Client: The target is profilin-1 from Caenorhabditis elegans, an actin-binding protein. Its largely helical site mixes small nonpolar side chains with polar and charged ones, so a nanobody must cover greasy patches without stranding hydrogen-bonding groups.

The target sequence is: MSGWNAYIDTMTAAAPSIKRCAIVGAADGSVWARTEADNVFKASEEELKTFVALFNDVTQVPAKGADIEGVHYVVPRTEESLIFGKKENTGFFAVKTKSAVLIAVYEGPNEVAAQVRKAVESMQTYLNNAGY

The starting nanobody is: QVQLQESGGGLVQPGGSLRLSCAASGFTFSTYDMYWVRQAPEKGLEWVSTISYSGSNTYYKDSVKGRFTVSRDNAKNTLYLQMNSLKPEDAAQYYCAKDYDILTGSFGAFDYRGQGTQVTVSS

Here is the predicted structure of the unmutated complex.
Amino acid sequence: MSGWNAYIDTMTAAAPSIKRCAIVGAADGSVWARTEADNVFKASEEELKTFVALFNDVTQVPAKGADIEGVHYVVPRTEESLIFGKKENTGFFAVKTKSAVLIAVYEGPNEVAAQVRKAVESMQTYLNNAGY
Amino acid sequence: QVQLQESGGGLVQPGGSLRLSCAASGFTFSTYDMYWVRQAPEKGLEWVSTISYSGSNTYYKDSVKGRFTVSRDNAKNTLYLQMNSLKPEDAAQYYCAKDYDILTGSFGAFDYRGQGTQVTVSS
Repeated sequence: MSGWNAYIDTMTAAAPSIKRCAIVGAADGSVWARTEADNVFKASEEELKTFVALFNDVTQVPAKGADIEGVHYVVPRTEESLIFGKKENTGFFAVKTKSAVLIAVYEGPNEVAAQVRKAVESMQTYLNNAGY
Repeated sequence: QVQLQESGGGLVQPGGSLRLSCAASGFTFSTYDMYWVRQAPEKGLEWVSTISYSGSNTYYKDSVKGRFTVSRDNAKNTLYLQMNSLKPEDAAQYYCAKDYDILTGSFGAFDYRGQGTQVTVSS
């Protein structure tokens, strides 16, 4: 999966308030790439399998929220291929492509959240156009 | 009315240094990540550096890493790019931007950038 690490680097450079992020398989939550070292994305295989399954029916997610890295987020809204979770001054954006789910955990104000969303959606479009 | 104004460009010999500044107004500067982007004549836009809203995270294009340093002063609403060990290939119009898409190589839909400042590197 060495080629997938370049996409992690691109997302963090595009939205530097992303604290941790990962690209995981949409079918099973398997990790294709993630932030490492001091910023290790620490979600278990079981948690990721549960998380990606949320995209099977995003309309049910706001009622129950979502867990990633052992943190519970409220989910104020979803779209067909996007889940936004919020907890205090942190949050996540997750988007689904044909084969993958991109997860970005950020810290910062709403203006930064909007910049993170744009970066994640740009990568979503890029991967979809590339067949992923 | 977002306004960004770059300054500090000029003519320098290879190996020299310049410090670019970007004065920001019309938005809450301290709540946005910011970008440095450059364009050489008849070339596309090239991402140079990114800095987080607080200044705590910085990222650089590989060819400038170790030579350029991005910073910000949120009290003065100013973004900086210190450029050391300048090379002829660094010559370009330099822009600061409030929004830039590294994947597509384009400014955002609103094209929030300044007018640019020219950096020329020649012996």

Consultant: All structures and outcomes here are computed, and none is measured. Numbering runs sequentially along each chain, with no antibody scheme. Initially, the binder's CDR2 surrounds target P16, CDR1 reaches target E111 and Q115, and CDR3 spans target A14, K118 and Y126.

Client: Is binding impaired by D101Q and A109E in the binder's CDR3?

Consultant: Yes, it is predicted to be impaired, so the starting design stays. Binder D101 hydrogen-bonds to target S122, whereas Q101 only grazes target K118. Position 109 has no stable contact either way. Binder Y100 gains contacts with target A14, K118 and A119, but binder Y53, I102 and L103 lose target S17, A13 and T10, respectively. The longer, neutral glutamine may shift the loop, though its effect is not isolated.

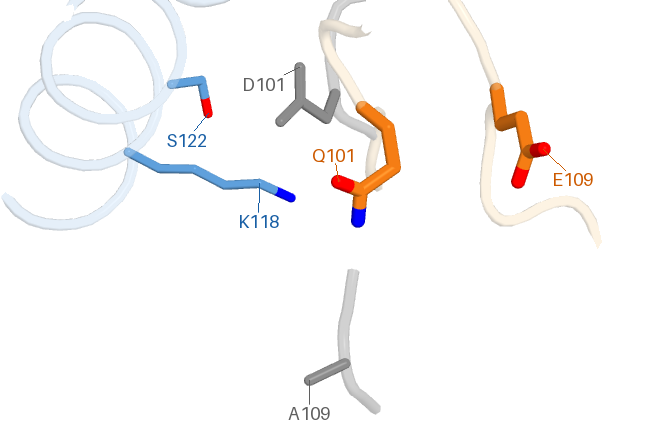
Binder edits D101Q and A109E with target K118 and S122, showing old side chains in gray, new ones in orange and target residues in blue. Throughout, dashed lines are the polar contacts of just the one model drawn; the text counts only contacts that most of the models share.

Client: How would A109E with D111A change the binder's engagement?

Consultant: Predicted engagement is about the same, and the candidate is set aside. Neither CDR3 position holds onto the target before or after, which may be why relocating a negative charge matters little.

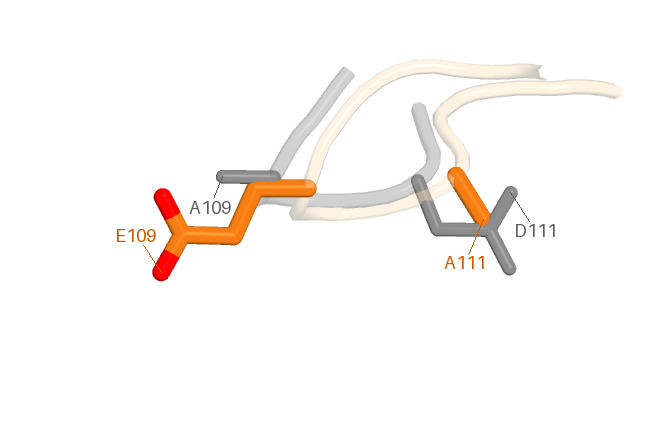
Binder edits A109E and D111A, with no target residue near enough to draw.

Client: Would A109E with Y112H hurt how this binder sticks?

Consultant: Yes, the prediction is that it probably hurts, so neither edit is kept. Histidine puts a smaller, more polar ring at the end of CDR3, but neither position makes lasting target contact in either form. The contacts offer no explanation.

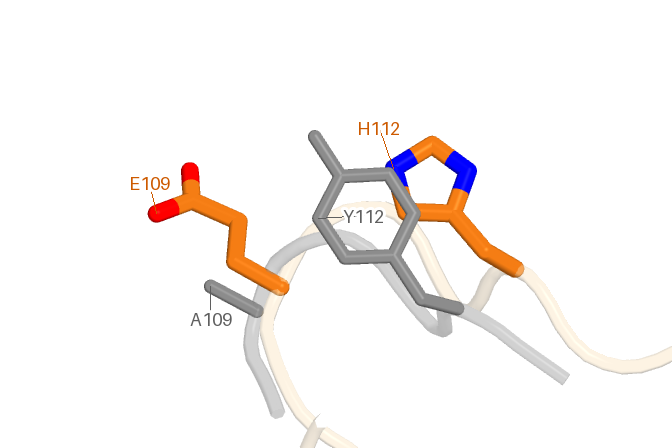
Binder edits A109E and Y112H, with no target residue in drawing range.

Client: Would G105E with A109E strengthen the grip?

Consultant: Yes, the modelled grip strengthens slightly, making this the best design so far. Like the residues they replace, both CDR3 glutamates lack stable target contacts. An effect on loop shape or overall charge is possible, but that is inference.

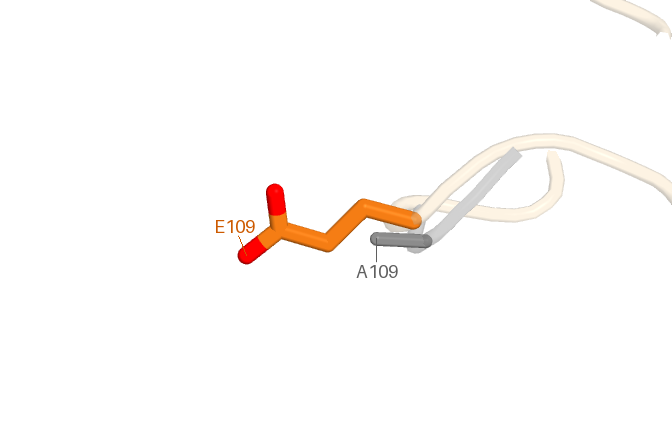
Binder edit A109E, with no target residue close enough to show.

Client: Is E105G with E109W an upgrade over that design?

Consultant: No, it is a large predicted downgrade, and both glutamates stay. Position 105 still has no steady partner, while binder W109 merely brushes target K118. Binder L103 also loses its packing against target Y126. The bulky ring may disturb CDR3, though the restored glycine could contribute.

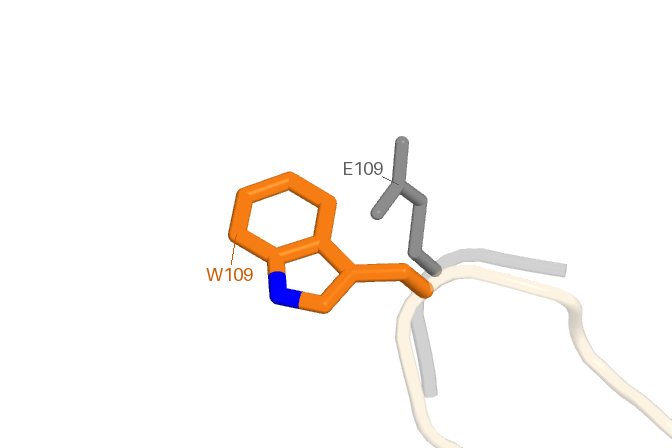
Binder edit E109W, with no target residue near enough to draw.

Client: Is binding impaired by E105G with F110L?

Consultant: Yes, computed binding is impaired, and the candidate is dropped. Neither position engages the target steadily, before or after. Perhaps binder F110 supports CDR3 internally in a way the smaller leucine cannot, but the interface does not settle that.

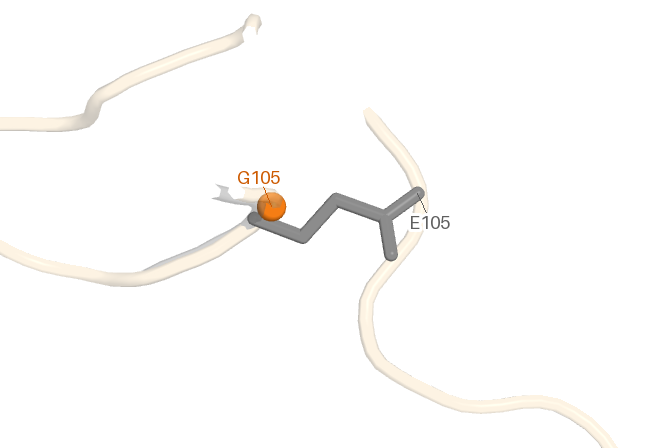
Binder edit E105G, with no target residue in drawing range.

Client: How would Y32H, Y53Q, K98Y, D99F and L103N together change engagement?

Consultant: They greatly weaken predicted engagement, and none carries forward. Beforehand, binder Y32 in CDR1 rests against target E111, and binder Y53 in CDR2 covers target S17, G108, P109 and V112. In CDR3, K98 makes a backbone hydrogen bond with target Q115, D99 forms a salt bridge with target K118, and L103 lies against target T10, M123 and Y126. Afterward, the binder cannot be placed reliably. Disrupting so much packing plausibly costs it the site, but no single edit can be blamed.

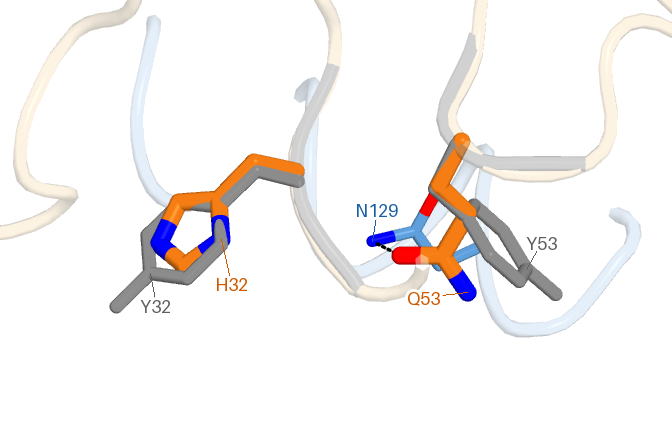
Binder edits Y53Q and Y32H with target N129, the old binder overlaid on the new pose.

Client: Would D101S, I102P and E105G hurt how it sticks?

Consultant: Yes, they are expected to hurt badly, so the best design so far stands. In that design, binder D101 hydrogen-bonds to target S122, binder I102 covers target A13 and A14, and binder E105 has no steady partner. The candidate's placement is too uncertain to assign contacts. Proline restricts the backbone and serine shortens the polar reach, which together may distort this stretch of CDR3.

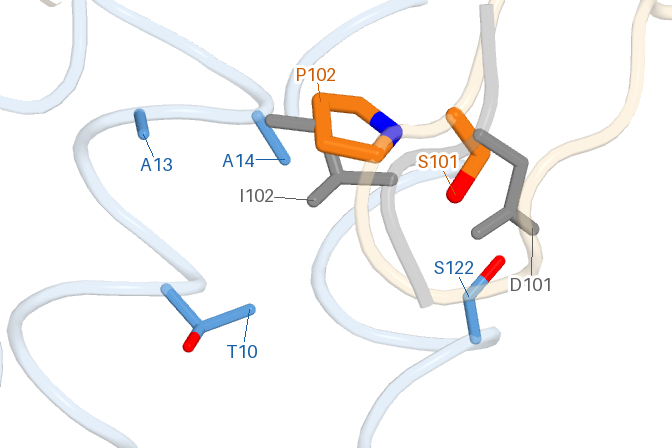
Binder edits I102P and D101S with target T10, A13, A14 and S122.

Client: Would D99Q with E105G strengthen the grip?

Consultant: No, predicted binding stays roughly where it is, and the pair is not adopted. Binder Q99 gives up the salt bridge to target K118 without replacing it, and position 105 remains unengaged. This suggests the bridge adds little, as often happens when water competes for charged groups.

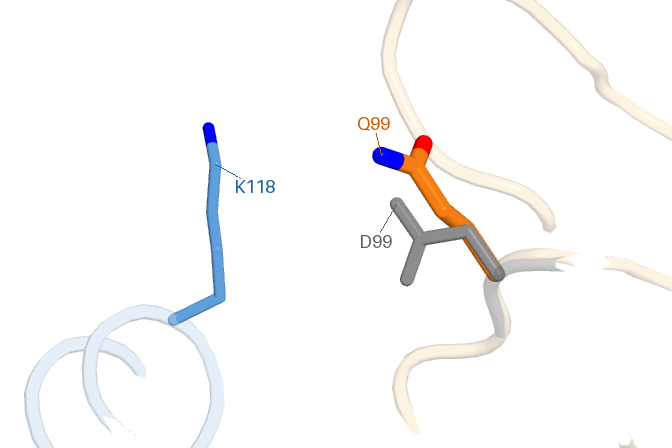
Binder edit D99Q with target K118.

Client: Is the combination of S54T, D99W, E105G, G108A and Y112S an upgrade for the binder?

Consultant: Yes, it is a large predicted upgrade, and all these edits carry forward. Binder W99 trades the salt bridge for packing against target Q115, K118 and A119, while binder D33 stops packing against that Q115. Tryptophan's broad ring can cover alanine and the carbon stems of glutamine and lysine. The other edited positions have no stable target contacts before or after, so W99 is the most visible explanation, but they may help by shaping the loops.

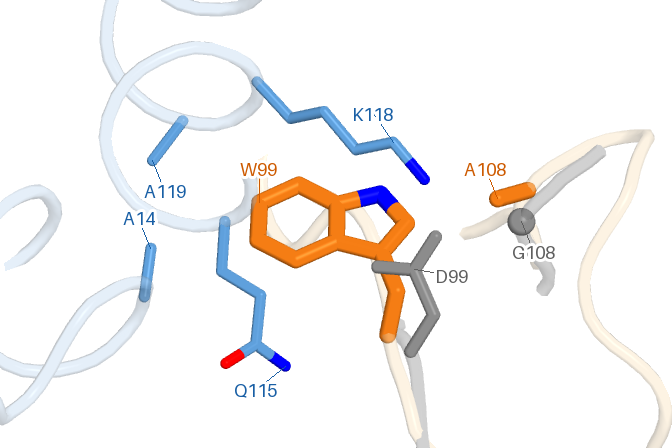
Binder edits D99W and G108A with target A14, Q115, K118 and A119.

Client: Is binding impaired by adding I102L?

Consultant: Not at all; it is slightly enhanced in the prediction, and L102 joins the best design so far. Both side chains sit against target A13 and A14. Leucine branches farther from the backbone and may fit these small residues a little more comfortably.

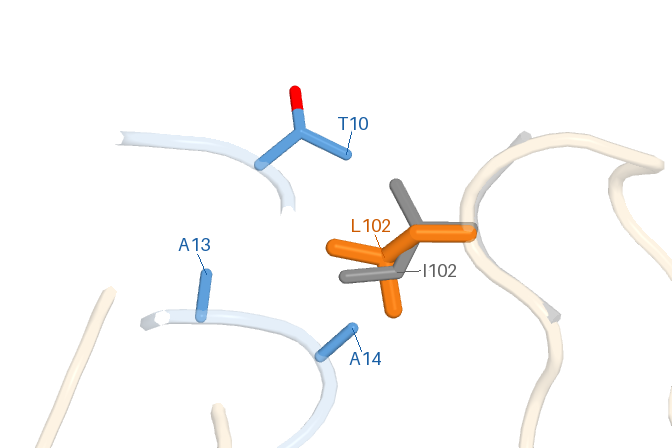
Binder edit I102L with target T10, A13 and A14.

Client: How would L102I with T104S change engagement?

Consultant: Modelled engagement is essentially unchanged, so binder L102 and T104 stay. Isoleucine still covers target A13 and A14, while serine loses threonine's faint touch on target S122. Binder L103 also leaves that S122, and binder Y35 gains packing against target A14. These small shifts may offset one another, and any preference for leucine looks modest.

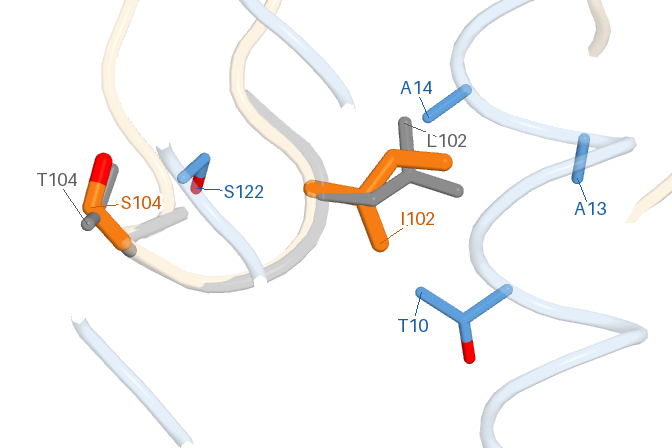
Binder edits L102I and T104S with target T10, A13, A14 and S122.

Client: Would T58K with L103F hurt how it sticks?

Consultant: No, the prediction shows no real effect, and neither is retained. Position 58 in CDR2 has no steady partner either way. Binder F103 keeps target T10, S122 and M123 but exchanges Y126 for M11, while binder L102 picks up target T10. This patch seems to accept either hydrophobic side chain.

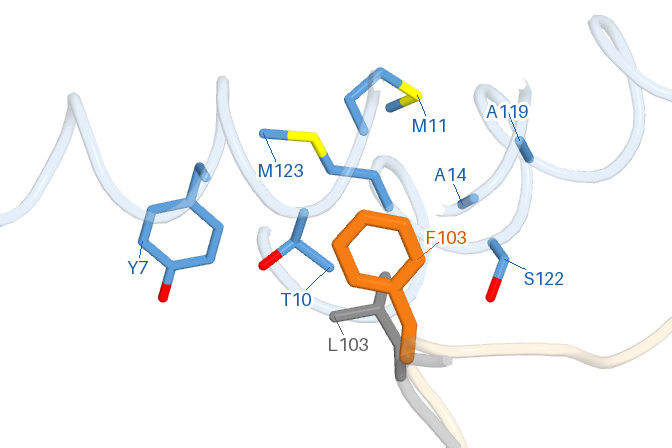
Binder edit L103F with target residues including T10, M11, S122 and M123.

Client: Would Y100L, L102I and A108G strengthen the grip?

Consultant: No, the predicted grip is far weaker, and the candidate is rejected. Binder positions 100 and 108 lack stable target contacts in both versions. Binder I102 adds target T10 to A13 and A14, and binder D33 and Y35 gain packing against target Q115 and A14, respectively, yet binder W99 loses target A119. Since isoleucine costs little elsewhere, removing the tyrosine ring or adding a flexible glycine may undermine the loop that positions W99.

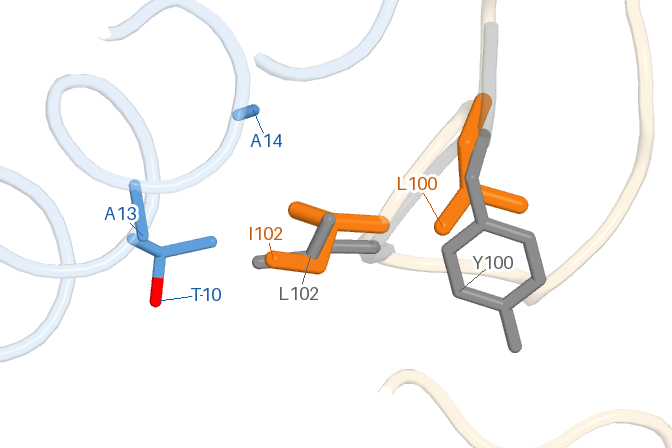
Binder edits L102I and Y100L with target T10, A13 and A14.

Client: Which design comes out best overall?

Consultant: The one carrying S54T, D99W, I102L, G108A, A109E and Y112S. Its predicted binding is far better than the starting design's, and its interface is modelled with confidence.

Its sequence is: QVQLQESGGGLVQPGGSLRLSCAASGFTFSTYDMYWVRQAPEKGLEWVSTISYTGSNTYYKDSVKGRFTVSRDNAKNTLYLQMNSLKPEDAAQYYCAKWYDLLTGSFAEFDSRGQGTQVTVSS

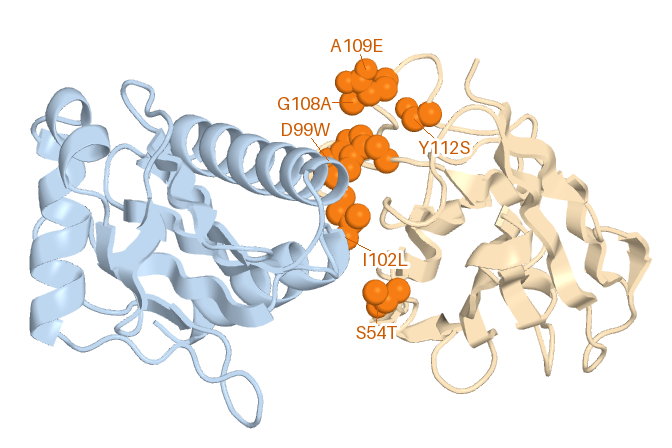
The whole final complex, with the target pale blue, the binder pale orange and side chains that differ from the start as orange spheres.

Client: What does this target want from a binder?

Consultant: The predictions favor nonpolar packing bordered by hydrogen bonds. In CDR3, that means tryptophan at 99 against target Q115, K118 and A119, although its benefit appears only alongside other edits. They favor aspartate at 101 for target S122, leucine narrowly over isoleucine at 102 for target A13 and A14, and leucine or phenylalanine at 103 near target M123.

Around these, binder Y32, W47, Y53 and Y59 supply aromatic packing, while D33, Y35, T50 and N57 hydrogen-bond along target A13 to S17. None of those is tested alone.

The predictions disfavor combinations that put proline at binder 102, tryptophan at 109, or polar replacements at several packing positions. They also suggest keeping binder Y100, A108 and F110, which may support the loop without steadily touching the target.